Biochemist: How does an antibody grip a site made mostly of loops, with acidic side chains, amides and small residues but little that is greasy to bury? The target is a PLAT domain-containing protein, and the binder is an Fv, numbered sequentially along each chain.

Target: MRTDIKNHISVAQTIAPAAHTATATGTGVDLAGFDAAAVQITVGAVANNAFSVEIQESDQQSTGYTAVANADLDGTEPATLTASTTTLIGYHGIKRYIRAVATDAGTGDAVFGVSVIRGNGRVKP

Starting design: VH: EVQLVESGGGLVQPGGSLRLSCAASGFTFSDYWMNWVRQAPGKGLEWVSWISPGRGSGYYADSVKGRFTISRDNAKNSLSLQMNSLRDEDTAVYYCARFNTEDEPLGLDVWGQGTTVTVSS VL: DIQMTQSPSSVSASVGDRVTITCRASQGILKYLAWYQQKPGKAPKFLIYAASNLASGVPSRFSGSGSGTDFTLTISSLQPEDFATYYCLQVGNLPFTFGGGTKVEIK

Predicted complex (target, then binder):
Amino acid sequence: MRTDIKNHISVAQTIAPAAHTATATGTGVDLAGFDAAAVQITVGAVANNAFSVEIQESDQQSTGYTAVANADLDGTEPATLTASTTTLIGYHGIKRYIRAVATDAGTGDAVFGVSVIRGNGRVKP
Amino acid sequence: EVQLVESGGGLVQPGGSLRLSCAASGFTFSDYWMNWVRQAPGKGLEWVSWISPGRGSGYYADSVKGRFTISRDNAKNSLSLQMNSLRDEDTAVYYCARFNTEDEPLGLDVWGQGTTVTVSS
Amino acid sequence: DIQMTQSPSSVSASVGDRVTITCRASQGILKYLAWYQQKPGKAPKFLIYAASNLASGVPSRFSGSGSGTDFTLTISSLQPEDFATYYCLQVGNLPFTFGGGTKVEIK
């Protein structure tokens, strides 16, 4: 018998699942009202692995993003993409917004998306 | 003028460690993938590692994975390669190189002069 | 990993000769191939990018061609300063890999 996870988390996309052939800058995901966050990177088919994923943080939704320090991440940001993988990275920083940026080294061609999982909310759904 | 200058090479025993540095100038260092490439005496070029722009995530050739760590300090315009568990086959000239994608060049467009690492039994 | 097979490993030539060097990739890399020139004791010099485009300051006697798996560097009329070793580099997929090199030397 499994316990409930669905009503204890909220999930939002930062990079839409799609075929990507250029740098993909994710949208900011609001962590207000949540005490926990993780980033999920889901990779489909990879024709060319030359993307590097960086998790960024800001106090504003659309500006002021800087890379999250390694000490504030639990897990390793992918330096390249591996086909048919799912990666989870924990966020322990204090900023209100996080996003992912998948930077294309010029030849990247892969199917992927990035989601933010928000949990430990102060108000349950 | 865009320049890269390596340092830190030397003589080391097998199993030892060495840290290479590369000082960058004349460009916005934090915007570029930075690379290490090595060349053993009398041999061809071998790509070793690179690190992505910004804070940077490193990727490595299989021959050095788990033993070498690439890092960057964007405040100091400095690239580093920490080399551990050195072997005789790591003996080479090590080059720092910039990967350029601006105005279409896709390649290592600027190289340092190299620094020599000798791993001797 | 994509292996680059470069041939010939060496060529003896005279000033004025036409020199042709080939690289073959083990998998398709579209046009993402660079060529480098290296003289003894010096770092490699960026020569050609995207298979066929000359890097800044490179003389027009150098040309590159190819796509997919088969690539060629041509020196149309060899000059004294062209005696060097030439390397291809694939930048189409990680890890990046060099060809074995072609030494162009005086006949």

Structural biologist: It needs to match polar groups and fit closely. Every structure and outcome here is computed, not measured at the bench.

Biochemist: The first step changes light glycine 92 to glutamine and light leucine 94 to tyrosine. The glycine backbone hydrogen-bonds to target Asn48 and Thr107, while the leucine bonds through its backbone to target Asn49 and rests on Thr80. Is this bad news for binding?

Structural biologist: Yes, predicted binding suffers badly, and no reliable pose emerges. Larger side chains may disturb the backbone pairing, but neither mutation can be blamed alone.

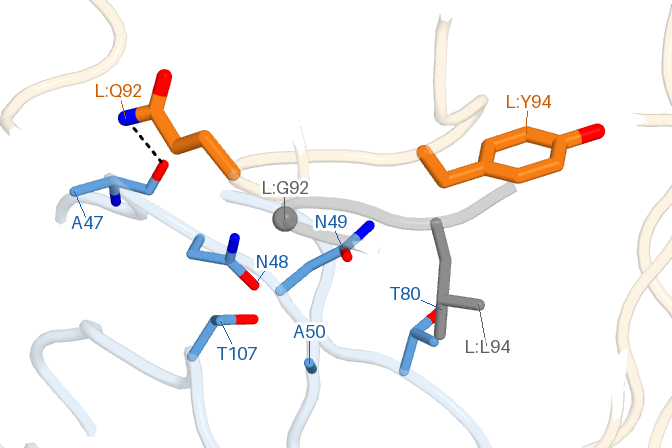
Light glycine 92 to glutamine and leucine 94 to tyrosine, with old side chains gray, new ones orange, and target residues, including Asn48, Asn49, Thr80 and Thr107, blue. In every panel, a dashed line is a polar contact in that particular model; a bond that most other predictions lack is treated as absent in the text.

Biochemist: Heavy serine 57 lies against target Ala79. Is the binder worse with methionine there?

Structural biologist: Yes, it is predicted to bind far worse. Its placement is uncertain, but a long nonpolar chain may suit this acidic neighborhood poorly.

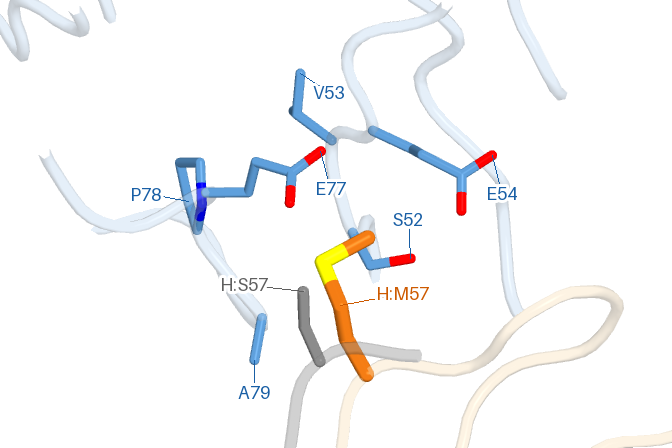
Heavy serine 57 to methionine, near target Glu54, Glu77 and Ala79.

Biochemist: Heavy arginine 55 forms a salt bridge with target Glu77 and touches Ala67. It also hydrogen-bonds to the target's Asn70, the Val68 backbone and, through its own backbone, Glu54. How would you describe the impact of changing it to asparagine?

Structural biologist: Strongly negative, by prediction, with no dependable pose. Short, neutral asparagine probably cannot span that network or pair with the acid.

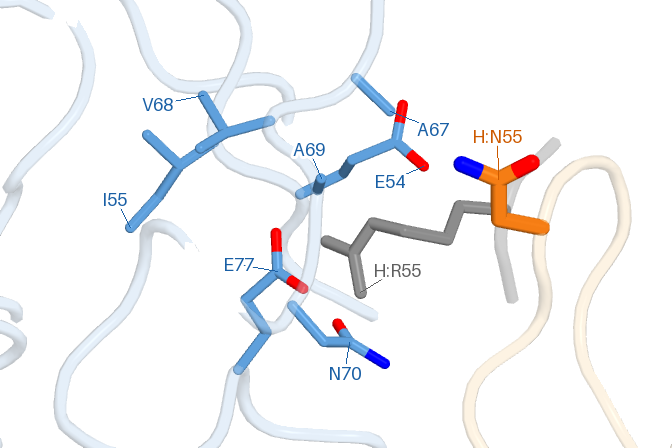
Heavy arginine 55 to asparagine, with target Glu54, Val68, Asn70 and Glu77.

Biochemist: Take light glycine 92 to threonine, where the backbone meets target Asn48 and Thr107. Is that neutral?

Structural biologist: No, it is computed to be detrimental, and the binder has no clear placement. The loop may need glycine's compactness or flexibility. The starting design remains the baseline.

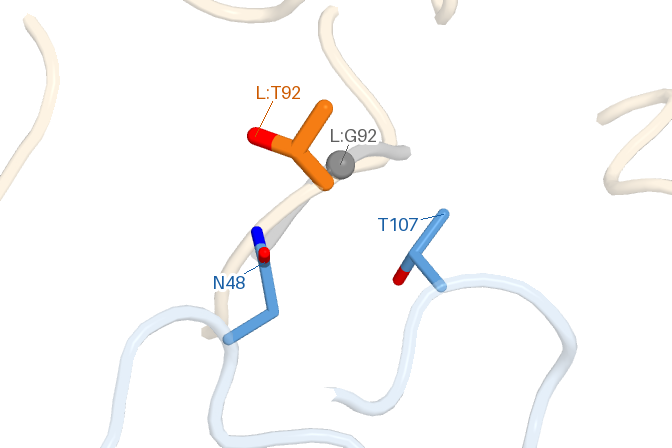
Light glycine 92 to threonine, beside target Asn48 and Thr107.

Biochemist: Heavy phenylalanine 99 only grazes target Ala105. Does a tyrosine variant hold on as well?

Structural biologist: Yes, and the prediction is even better, so it becomes the baseline. Heavy Tyr99 sits against target Ala105 and hydrogen-bonds to its backbone, while light Asn93 gains a bond to target Asn49. The added hydroxyl probably turns a glancing contact into a polar anchor.

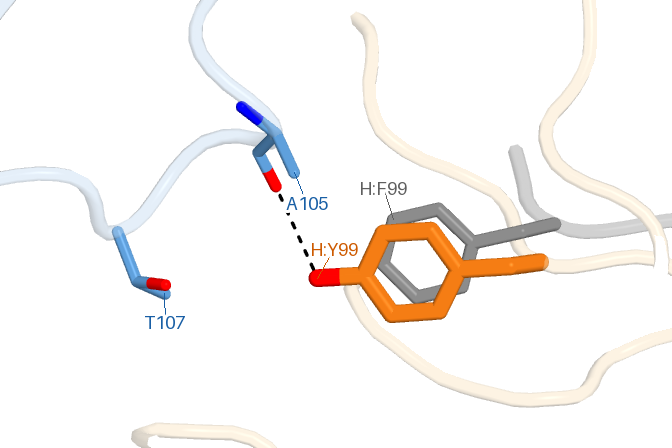
Heavy phenylalanine 99 to tyrosine, with target Ala105 and Thr107.

Biochemist: Light asparagine 93 now bonds to both backbone and side chain of target Asn49. Is serine there better, worse or the same?

Structural biologist: Much worse, as modelled. Serine merely brushes target Asn48. Light Gly92 loses its bond to target Thr107, light Leu94 leaves target Thr80, and heavy Trp33 leaves target Asp104. The amide may help seat the wider interface.

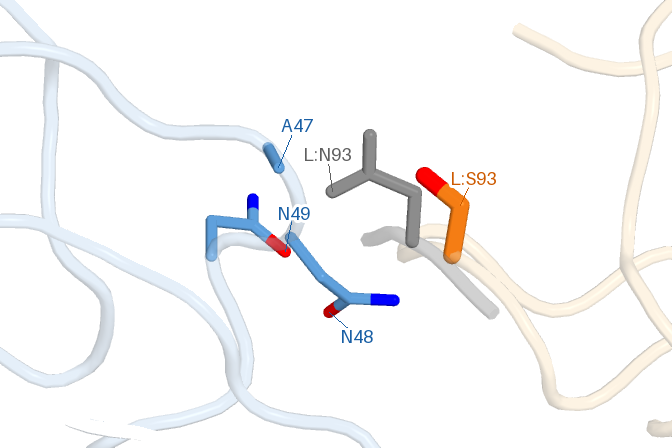
Light asparagine 93 to serine, near target Ala47, Asn48 and Asn49.

Biochemist: What about heavy serine 57 to arginine, at the contact with target Ala79? Bad news?

Structural biologist: No, good news: predicted binding rises, and the mutation is kept. Arginine forms a salt bridge with target Glu77, bonds to Asn70, and lies along Thr76, Glu77 and Ala79. Given methionine's result, the charged tip probably matters more than length alone.

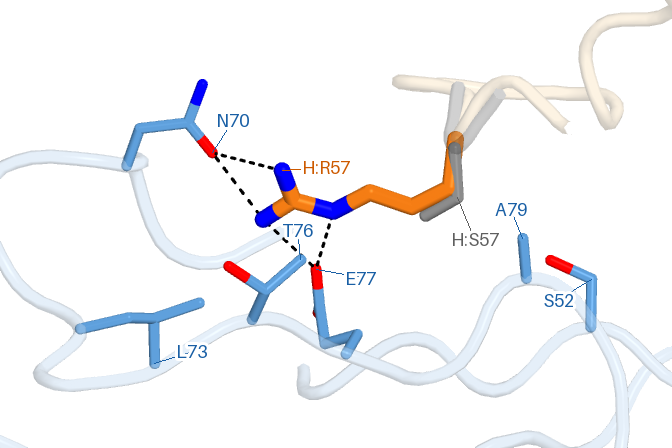
Heavy serine 57 to arginine, with target Asn70, Thr76, Glu77 and Ala79.

Biochemist: Is the binder worse than this baseline after changing light asparagine 93, the partner of target Asn49, to leucine?

Structural biologist: Yes, it is expected to bind worse. Leucine rests on target Asn48 but makes no bonds to Asn49. Light Leu94 also loses its backbone bond there, and heavy Ser52 its bond to target Ser52. Together with serine, this suggests the position needs both reach and polarity.

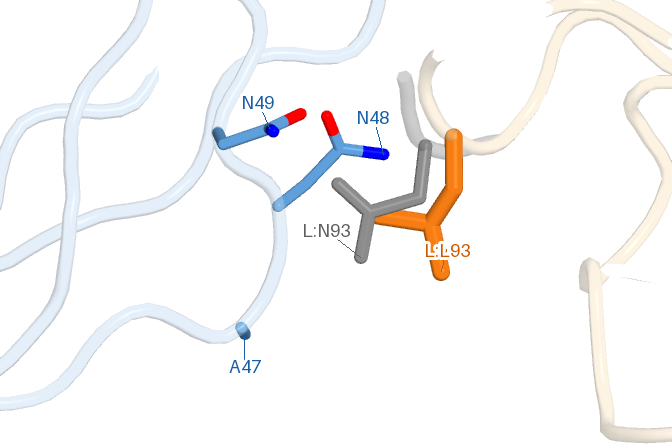
Light asparagine 93 to leucine, beside target Asn48 and Asn49.

Biochemist: Heavy glycine 56 makes only faint contact with target Glu54. What is the impact of changing it to lysine?

Structural biologist: Very negative, the prediction says, with no trustworthy pose. Contacts don't explain it, though the loop may need glycine to turn.

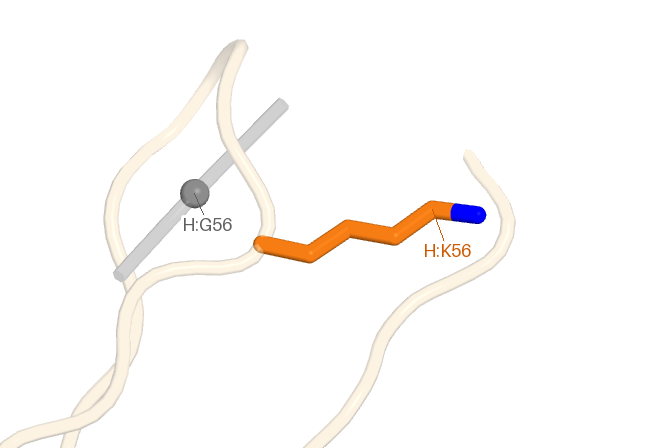
Heavy glycine 56 to lysine, laid onto the earlier design's pose, with no target residue close enough to draw.

Biochemist: The next step pairs heavy tryptophan 50 to phenylalanine with heavy glycine 54 to asparagine. The tryptophan presses on target Ala105, and the glycine skims target Glu54. Is the pair neutral?

Structural biologist: No, it is predicted to be highly detrimental, leaving the pose unresolved. Lost ring packing or a strained loop could be responsible, and this step cannot separate them.

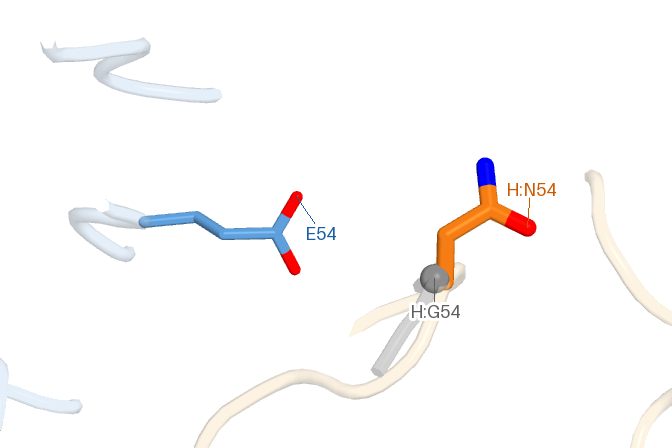
Heavy glycine 54 to asparagine, laid onto the earlier design's pose, near target Glu54.

Biochemist: Now take heavy tryptophan 33 to phenylalanine with heavy proline 105 to glycine. The tryptophan covers target Thr103, Asp104 and Ala105, while the proline has no consistent contact. Does this variant hold on as well?

Structural biologist: Yes, and even better by prediction, so both mutations join the baseline. Heavy Phe33 keeps target Thr103 and Ala105, and heavy Gly105 still has no steady partner. Heavy Leu106 gains packing against target Thr107, although heavy Ser52 loses its bond to target Ser52. A smaller ring or a freer loop might improve the fit, but neither earns separate credit.

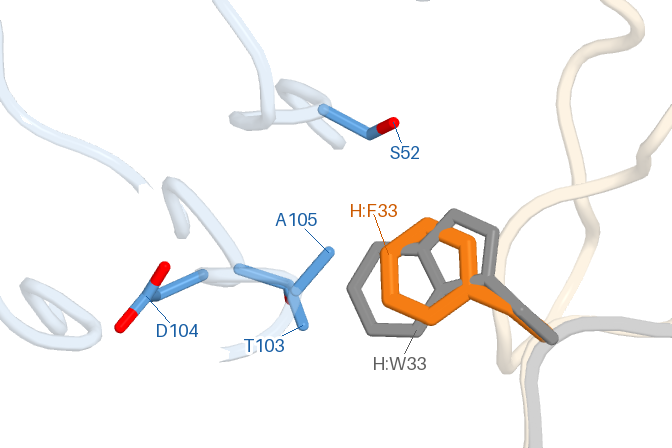
Heavy tryptophan 33 to phenylalanine, with target Thr103, Asp104 and Ala105.

Biochemist: Suppose heavy arginine 57, which engages target Asn70, Thr76, Glu77 and Ala79, returns to serine. Better, worse or the same?

Structural biologist: Far worse, as computed. Serine retains only target Ala79. Heavy Arg55 gains packing against target Asn70, but light Val91 loses its backbone bond to target Thr107, and light Asn93 its bond to the target's Asn49 backbone. Arginine here seems to steady both chains on the site.

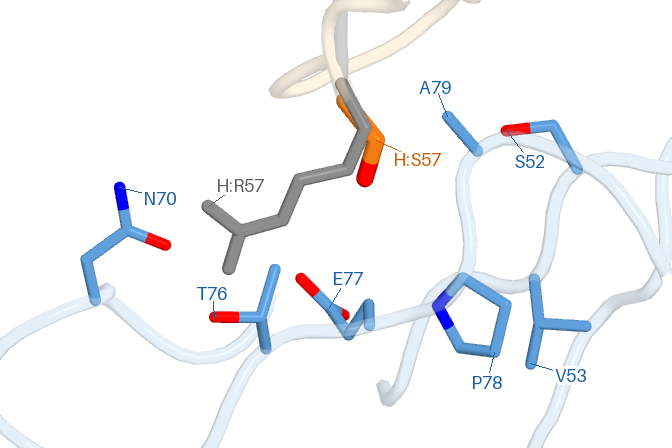
Heavy arginine 57 to serine, near target Asn70, Glu77 and Ala79.

Biochemist: Consider heavy phenylalanine 33 to histidine with heavy arginine 55 to glutamine. The ring touches target Thr103 and Ala105, and the arginine holds its network around target Asn70 and Glu77. Is that bad news?

Structural biologist: Yes, modelled binding suffers severely, with no convincing pose. Losing the charge would fit the earlier asparagine result, though histidine may contribute too.

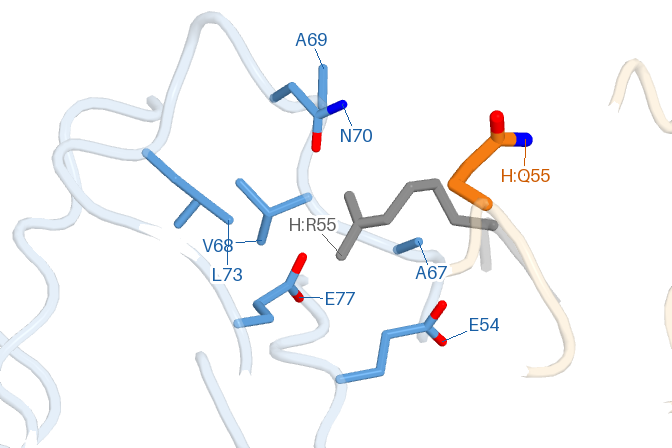
Heavy arginine 55 to glutamine, with target Glu54, Val68, Asn70 and Glu77.

Biochemist: Another step changes heavy glycine 54 to arginine and light valine 91 to serine. The glycine hardly meets target Glu54, and the valine backbone bonds to target Thr107. Is this binder worse than the baseline?

Structural biologist: Yes, it is predicted to bind far worse and cannot be placed reliably. Either loop might lose its shape. Both replacements of heavy Gly54 come with another mutation, so its role stays uncertain.

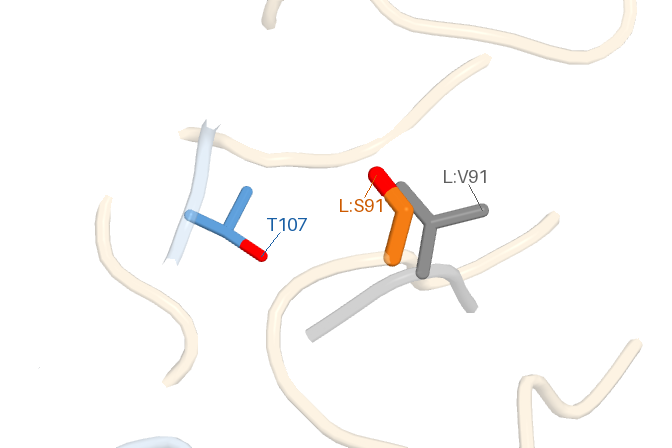
Light valine 91 to serine, beside target Thr107.

Biochemist: Which design comes out best?

Structural biologist: The one carrying four heavy-chain mutations: tryptophan 33 to phenylalanine, serine 57 to arginine, phenylalanine 99 to tyrosine and proline 105 to glycine. It is predicted to bind far better than the start, with moderate confidence in its interface.

Final design: VH: EVQLVESGGGLVQPGGSLRLSCAASGFTFSDYFMNWVRQAPGKGLEWVSWISPGRGRGYYADSVKGRFTISRDNAKNSLSLQMNSLRDEDTAVYYCARYNTEDEGLGLDVWGQGTTVTVSS VL: DIQMTQSPSSVSASVGDRVTITCRASQGILKYLAWYQQKPGKAPKFLIYAASNLASGVPSRFSGSGSGTDFTLTISSLQPEDFATYYCLQVGNLPFTFGGGTKVEIK

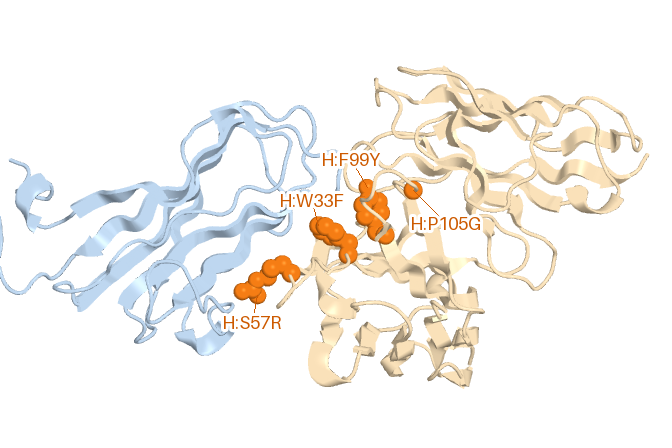
The whole final complex, with the target pale blue, the binder pale orange, and side chains that differ from the start as orange spheres.

Biochemist: So what does this target want from a binder?

Structural biologist: The predictions favor long, positive side chains at heavy 55 and 57, where both arginines reach target Glu77 and Asn70. Around target Ala105 they favor aromatic packing from heavy Phe33, Trp50 and Tyr99, with the tyrosine also bonding to the target backbone. Heavy Phe33 and Gly105 are supported only as a pair, and heavy Trp50 is never varied alone.

They also favor preserving light 91 to 94, whose backbone pairs with target Asn48, Asn49 and Thr107, with glycine at light 92 and asparagine's amide at light 93. They disfavor neutral replacements for the arginines and added bulk at light Gly92, heavy Gly56 and possibly heavy Gly54. Positive charge appears to pay where it reaches a partner without disturbing the loop that carries it.